# Reading a nanobody interface on a bacterial extensin

The surface this nanobody covers on its target, an extensin from Betaproteobacteria, combines helices, loops and a little strand, with nonpolar side chains lying among acidic and basic ones. Every structure and binding effect described here is computed rather than measured.

The target sequence, possibly a single domain of the protein: MKYFTLLQTLPEGRIYQTDLTPVVQFQDWLDDFEELLRQSPRFATVCTPMRLDKSPEQRTADRKLYLDWIRAHQPQLDAQCAAMLMVEPDPEIFAELQQQSSKLAVSLNVRYTLARTQDEALQLAAQALKQQFGA

The starting nanobody: EVQLVESGGGVVQPGGSLRLSCAASGFRFSIYTMSWVRQAPGKGPEWVSSIFGFSGTILYADSVKGRFTISRDNSKNTLYLQMNSLRPEDTALYYCARDLGHFFPSDINVSSQGTLVTVSS

The predicted pose of the binder on its target:
Amino acid sequence: MKYFTLLQTLPEGRIYQTDLTPVVQFQDWLDDFEELLRQSPRFATVCTPMRLDKSPEQRTADRKLYLDWIRAHQPQLDAQCAAMLMVEPDPEIFAELQQQSSKLAVSLNVRYTLARTQDEALQLAAQALKQQFGA
Amino acid sequence: EVQLVESGGGVVQPGGSLRLSCAASGFRFSIYTMSWVRQAPGKGPEWVSSIFGFSGTILYADSVKGRFTISRDNSKNTLYLQMNSLRPEDTALYYCARDLGHFFPSDINVSSQGTLVTVSS
Repeated sequence: MKYFTLLQTLPEGRIYQTDLTPVVQFQDWLDDFEELLRQSPRFATVCTPMRLDKSPEQRTADRKLYLDWIRAHQPQLDAQCAAMLMVEPDPEIFAELQQQSSKLAVSLNVRYTLARTQDEALQLAAQALKQQFGA
Repeated sequence: EVQLVESGGGVVQPGGSLRLSCAASGFRFSIYTMSWVRQAPGKGPEWVSSIFGFSGTILYADSVKGRFTISRDNSKNTLYLQMNSLRPEDTALYYCARDLGHFFPSDINVSSQGTLVTVSS
């Protein structure tokens, strides 16, 4: 997988890093995510800080592809994906994302969470794996 | 307290030029992606150009490439659009927007009322 890198293996599952910044065609990232679903029965993801240099139209098109893909794979995601963490170190952008993300989390039916740092994201990912898959 | 106030619209002949300004206040201007959007009469909004906050990357819609230049002055909290070689189809209400440059849950935040640009003989 080109866009997902294994960061950590825990008894409860695996944590992968992903970075959307180098992705030119969003379908390539989705193809890798589908491969992740096939390979990893229990996982969480950590996304690097998002600074996408794409037009609003391109981001809207990519978001539609993502939402359609999520809906098509919802049972697998519910069973396998404990959390999707997003790192945002800037406190002002973090607050903006947090305000907007609460509106979308309900409609997307996907567990994603904001973290201020990589270390916090890893801790939250491990906690989510233990909560969902721990004995 | 977030404010975006644009100016510089008017009536010009085809082939003419205009420079739009957007003065920003109430937020850390330099870290946000800033965009120009236009809306022609009876049409939906059309993205024109963006200048990205962290990278400084600049993007243009195909319809304006080579004719329009976006720029920003972070010391003056001001966004600019230099419009050259104007055509009748550039006639629209032009407004600026603050943007997070994010995949989720980011949308264009339209905070200004707009300035009318009319290109006609």

Numbering runs sequentially along each chain and follows no antibody scheme. At the start, binder F103 sits among target residues including F26, M50, L52 and Y66, while binder F52 and F54 cover the target loop from R51 to K54. Each step makes replacements in the current lead, the best binder design so far.

## Step 1: Y32→K, P105→L and I108→N

What happens when the starting nanobody takes on Y32→K, P105→L and I108→N?

Prediction: The predicted effect is positive, and this design becomes the current lead. Binder K32 forms a salt bridge with target E92, where tyrosine offered a hydrogen bond and packing. Position 105 trades contact with target L104 for E96 and L97, while binder N108 only grazes target Q100. A few contacts disappear, including the backbone hydrogen bond between binder G101 and target L52. Charge pairing and the leucine's packing may outweigh those losses, but no single replacement can take the credit.

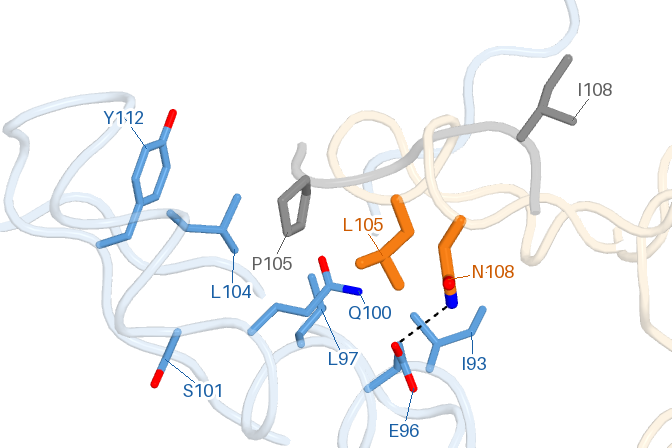
P105→L and I108→N near target E96, L97, Q100 and L104, with old side chains gray, new ones orange and target residues blue. Dashes in these pictures mark polar contacts in a single prediction; the text counts only contacts that most of the models share.

## Step 2: F104→H and L105→F

How does the binder fare with F104→H and L105→F?

Prediction: It is expected to be a weaker binder, so the lead stands. Binder F104 rests against target M50, Y66, M86, L104, L108 and Y112; histidine loses M86 and L108, though its backbone bonds to target R63. Binder F105 reaches toward target M86 and L104, and binder F103 loses its backbone hydrogen bond with target M50. Either a polar ring in a greasy pocket or extra bulk next door could be responsible.

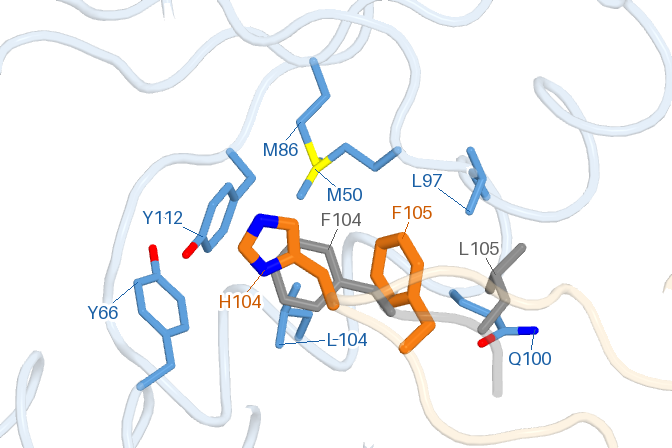
F104→H and L105→F among target M50, Y66, M86, L97 and L104.

## Step 3: H102→K and S106→D

What follows from adding two charges, H102→K and S106→D?

Prediction: The pair is expected to reduce affinity greatly and is dropped. In the lead, binder H102 lies against target M50, I93 and L97, and binder S106 hydrogen-bonds to target R63. The variant cannot be placed reliably, so its contacts are unknown. Burying lysine's charge among nonpolar residues is one plausible cost.

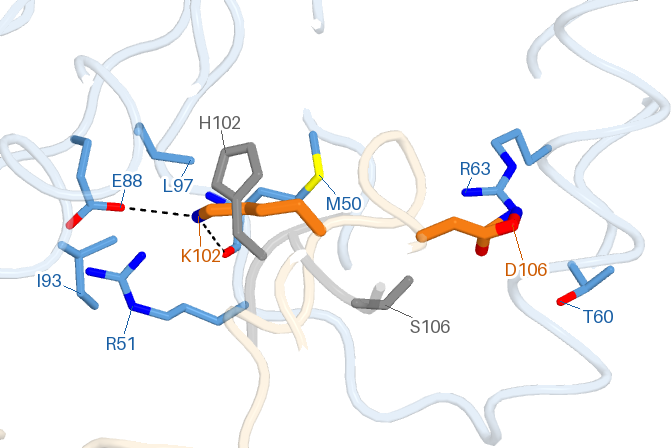
H102→K and S106→D with target M50, R63, I93 and L97.

## Step 4: F104→L

What does F104→L, from aromatic to aliphatic, do by itself?

Prediction: The predicted effect is about neutral, and the lead keeps phenylalanine. Leucine holds on to target M50 and M86 but no longer reaches target Y66, L104, L108 or Y112. This suggests that nonpolar character matters more here than the ring's full reach.

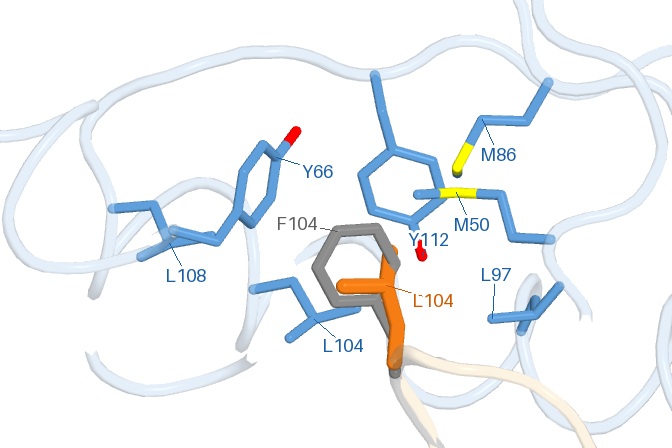
F104→L among target M50, Y66, M86, L108 and Y112.

## Step 5: D99→M

How does the interface respond when D99→M removes a negative charge?

Prediction: Affinity is expected to stay much the same, and the lead is unchanged. The salt bridge from binder D99 to target R59 gives way to a glancing contact, and binder F52 leaves target K54. An exposed salt bridge often yields little net benefit because water competes for both partners, which may be the case here.

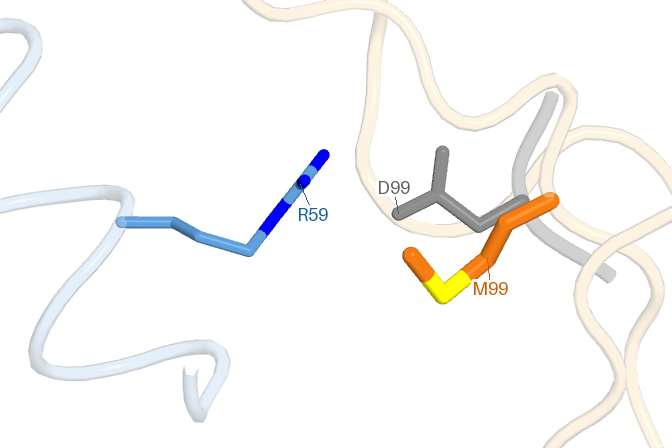
D99→M beside target R59.

## Step 6: L59→D, G101→K and L105→F

Where do L59→D, G101→K and L105→F leave the design?

Prediction: It is far inferior by the score and is discarded. In the lead, binder L59 leans on target K54, binder G101 brushes target M50 and R51, and binder L105 meets target E96 and L97. No dependable arrangement emerges for the variant. A long, positive lysine near target R51 could crowd and repel it, but the three effects cannot be separated.

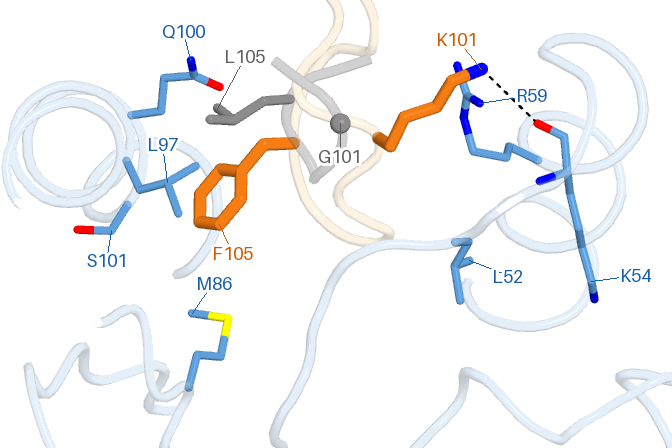
L105→F and G101→K with target L52, K54, R59, M86 and L97.

## Step 7: L105→W

What is the effect of L105→W alone?

Prediction: Tryptophan is expected to reduce affinity, so leucine stays. The ring leaves target E96 and spreads over M86, L97, Q100, S101 and L104. Meanwhile binder F103 loses its backbone bond with target M50, as in step 2, and binder F104 loses target L108. A large ring here seems to gain contacts at its neighbors' expense.

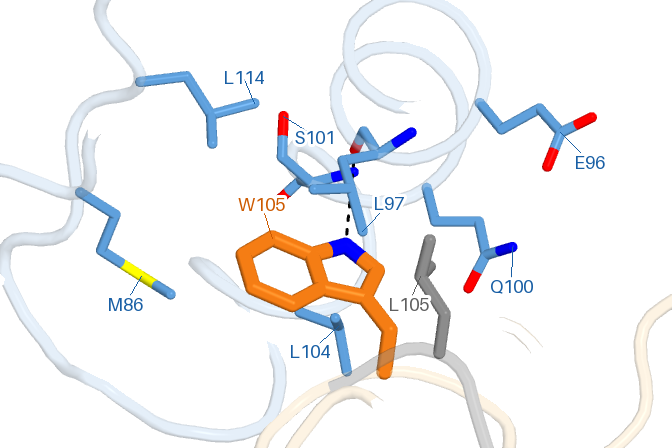
L105→W near target M86, E96, L97, Q100 and L104.

## Step 8: R28→Y and H102→V

How do R28→Y and H102→V compare with the current lead?

Prediction: Their predicted effect is strongly negative, and neither is kept. Binder V102 retains target L97 but falls short of M50 and I93, and binder Y28 scarcely meets target E92, where arginine had packed. Binder F54 also loses target I93, and binder F104 loses target L108. Valine may be too short to span the patch that histidine covers, though position 28 could share the blame.

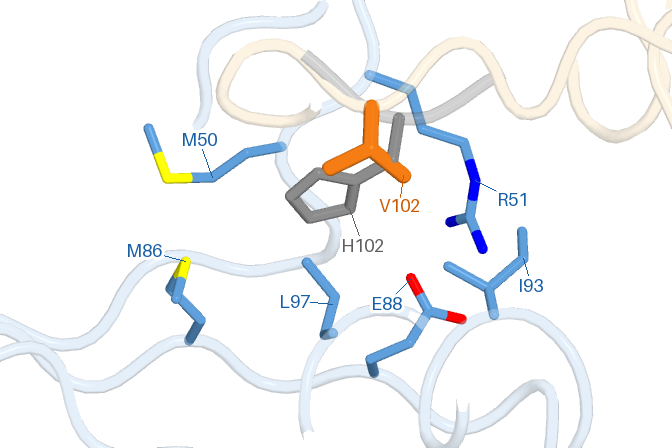
H102→V with target M50, I93 and L97.

## Step 9: F103→Y, L105→W and D107→P

What comes of combining F103→Y, L105→W and D107→P?

Prediction: The result is expected to be a weaker binder, and the lead holds. Binder Y103 hydrogen-bonds to target D62 but loses Y66, and proline gives up the faint contact of binder D107 with target R63. Binder W105 occupies target M86 and L104, both of which binder F104 loses. Tryptophan was already unfavorable alone, so this step says little about the other two replacements.

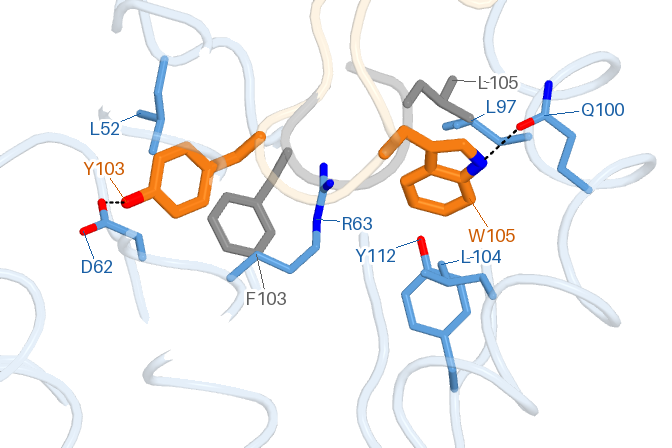
F103→Y and L105→W near target L52, D62, R63, L97 and L104.

## Step 10: N109→D

What does turning an amide into an acid, N109→D, do?

Prediction: It is expected to enhance affinity, and the variant becomes the current lead. Neither side chain makes lasting contact with the target, although binder L100 now packs against target I93. An indirect effect on the loop's shape is possible, but the contacts do not explain the gain.

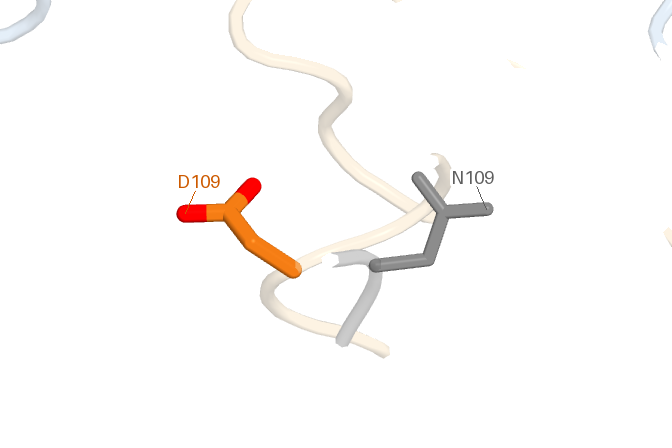
N109→D, with no target residue close enough to be drawn.

## Step 11: D99→T and F104→Y

How does this lead take two hydroxyl groups, from D99→T and F104→Y?

Prediction: The variant is expected to be a much weaker binder and is set aside. Binder Y104 hydrogen-bonds to target Y66 and Y112 but loses L108. Salt bridges from binder position 99 to target R59 and from binder D107 to target R63 vanish, as does the packing of binder L100 against target E92 and I93. Since step 5 tolerated losing the first bridge, suspicion falls on a hydroxyl in the largely nonpolar pocket, though threonine may disturb the loop in its own way.

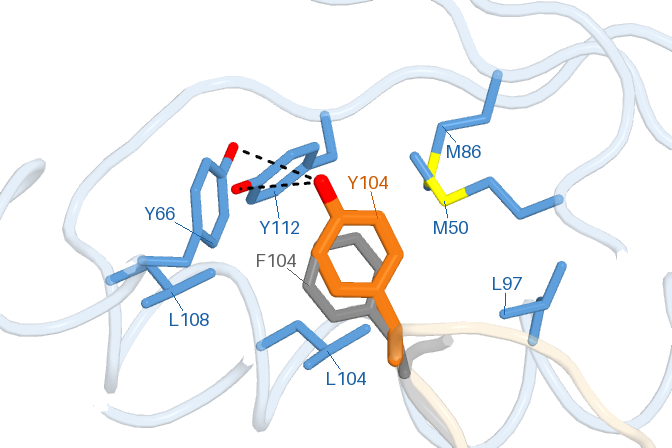
F104→Y among target M50, Y66, M86, L108 and Y112.

## Step 12: F52→K, F54→W and L105→I

What should be expected of F52→K, F54→W and L105→I?

Prediction: By the score this design is far inferior, and the lead remains. Binder F52 had packed against target D53 and K54; lysine bonds to the backbone of target L52 but brings its charge near target R59. Binder W54 loses target I93 and only skims R51, while binder I105 keeps leucine's packing partners without its backbone bond to target R63. Binder D107 loses its bridges to target R59 and R63. Repulsion and lost aromatic packing are both likely contributors.

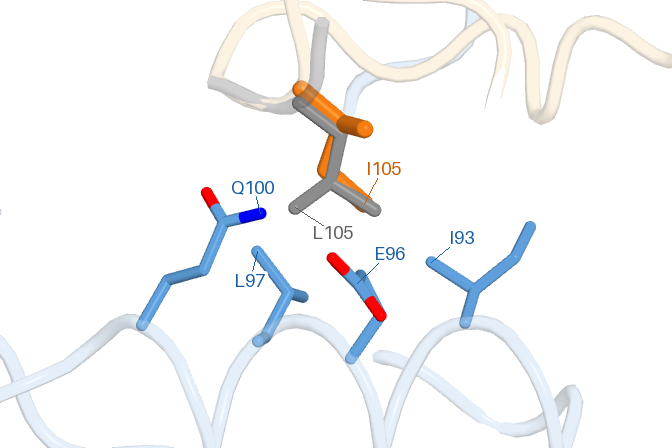
L105→I beside target I93, E96, L97 and Q100.

## Step 13: L59→Y and L105→S

What happens when two leucines are exchanged through L59→Y and L105→S?

Prediction: A large reduction in affinity is expected, and both leucines stay. No trustworthy complex is found, so it is unclear what becomes of their contacts with target K54, E96 and L97. Small, polar serine probably cannot supply leucine's packing, but tyrosine's part is unresolved.

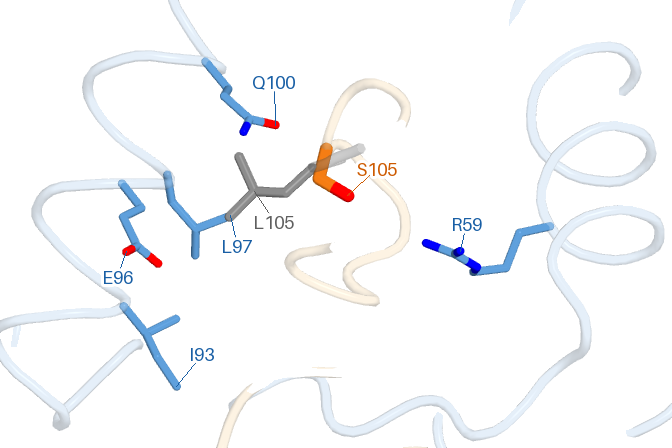
L105→S near target I93, E96 and L97.

## Step 14: F54→Y, H102→D and L105→F

How do F54→Y, H102→D and L105→F act together?

Prediction: The predicted effect is sharply negative, so none is carried forward. Binder D102 loses target I93 and L97 and hardly reaches M50. Binder Y54 exchanges target I93 for a hydrogen bond to D90, and binder F105 extends to target M50 and L104. Binder K32 and R98 both lose their bridges to target E92. As in step 8, uncovering the nonpolar patch beneath position 102 may be costly.

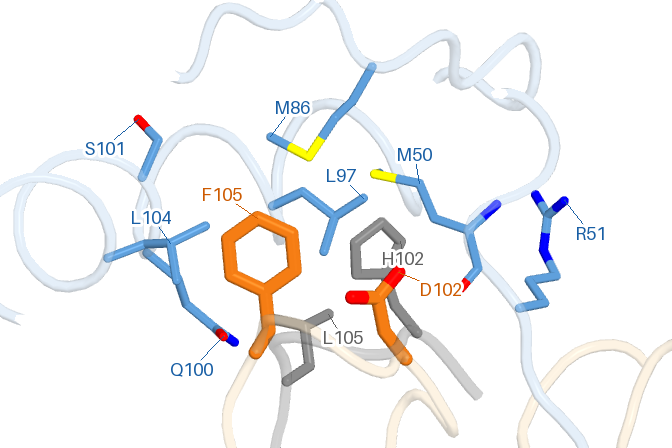
L105→F and H102→D with target M50, R51, L97 and L104.

## Step 15: F27→H and G101→N

What is the outcome of F27→H with G101→N?

Prediction: This design is expected to be a stronger binder and takes over as the current lead. Where glycine merely brushed the target loop, binder N101 packs against target R51 and hydrogen-bonds to D53 and the backbone of L52. A neutral amide can both donate and accept, which suits this mixed-charge loop. Position 27 only loses a faint contact with target E92, so asparagine is the likelier cause, although it is not tested alone.

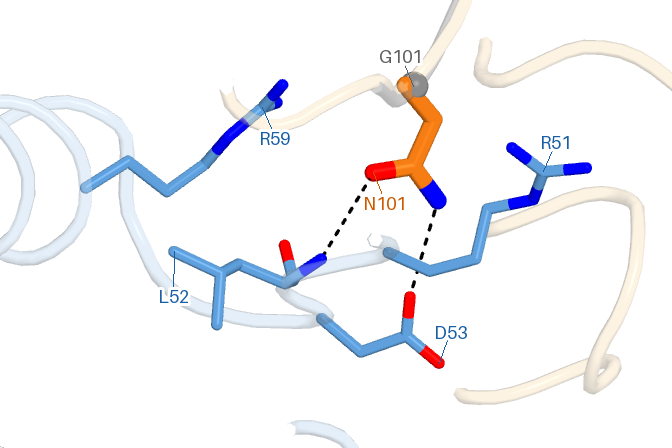
G101→N beside target R51, L52, D53 and R59.

## Step 16: F52→H, N101→G and N108→I

What happens when F52→H joins two reversions, N101→G and N108→I?

Prediction: The variant is inferior by the score and is not adopted. Glycine surrenders the hydrogen bonds to target L52 and D53, binder H52 loses target K54, and binder D107 loses both salt bridges. Binder position 108 has no stable contact either way. This fits a useful role for binder N101 without proving it.

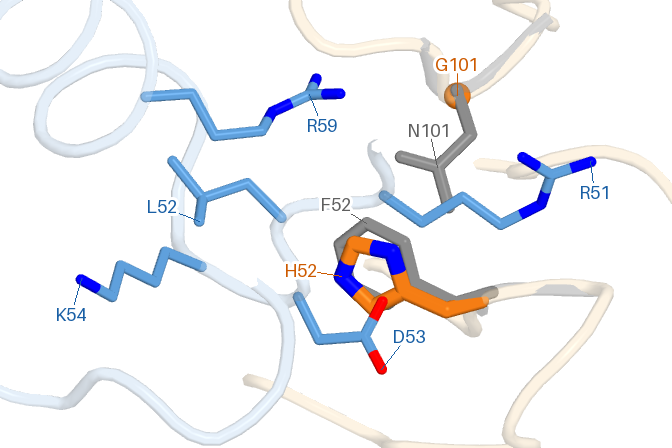
N101→G and F52→H with target R51, L52, D53 and K54.

## The resulting design

The best design is the lead from step 15, carrying F27→H, Y32→K, G101→N, P105→L, I108→N and N109→D. It is far superior to the start by the score, and its interface is modelled with confidence.

Its sequence: EVQLVESGGGVVQPGGSLRLSCAASGHRFSIKTMSWVRQAPGKGPEWVSSIFGFSGTILYADSVKGRFTISRDNSKNTLYLQMNSLRPEDTALYYCARDLNHFFLSDNDVSSQGTLVTVSS

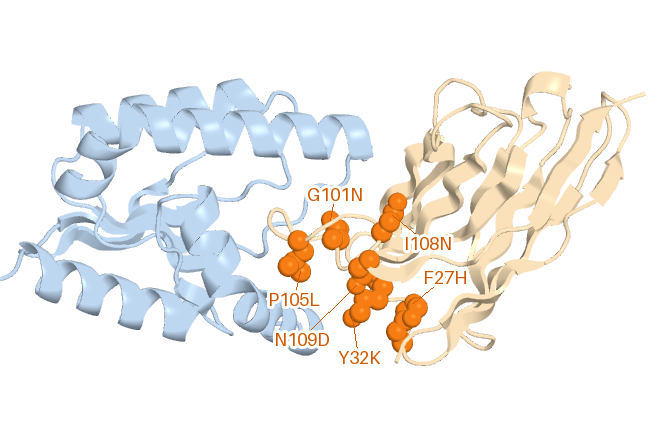
The whole final complex, with the target pale blue, the binder pale orange and side chains that differ from the start as orange spheres.

## What this target wants from a binder

The predictions favor an interface carried by binder positions 101 to 105. Asparagine at 101 bonds to target L52 and D53, and histidine at 102 spans target M50, I93 and L97. Phenylalanine at 103 nestles among target F26, M50, L52 and Y66, with its backbone bonded to M50. Position 104 suits nonpolar phenylalanine or leucine against target M50 and M86, and 105 suits leucine against target E96 and L97.

Around this core, the favored design lays binder F52 and F54 over the target's R51 to K54 loop and matches charges: binder K32 and R98 face the target's acidic D90 and E92 patch, and binder D107 faces target R59 and R63. The charge at binder position 99 appears dispensable, while aspartate at 109 is favored without any steady contact.

The predictions disfavor tryptophan at binder position 105. With less certainty, because these replacements came in combinations, they also argue against phenylalanine or serine at 105, charged or short side chains at 102, polar rings at 104, and lysine at 52 or 101, close to the target's arginines.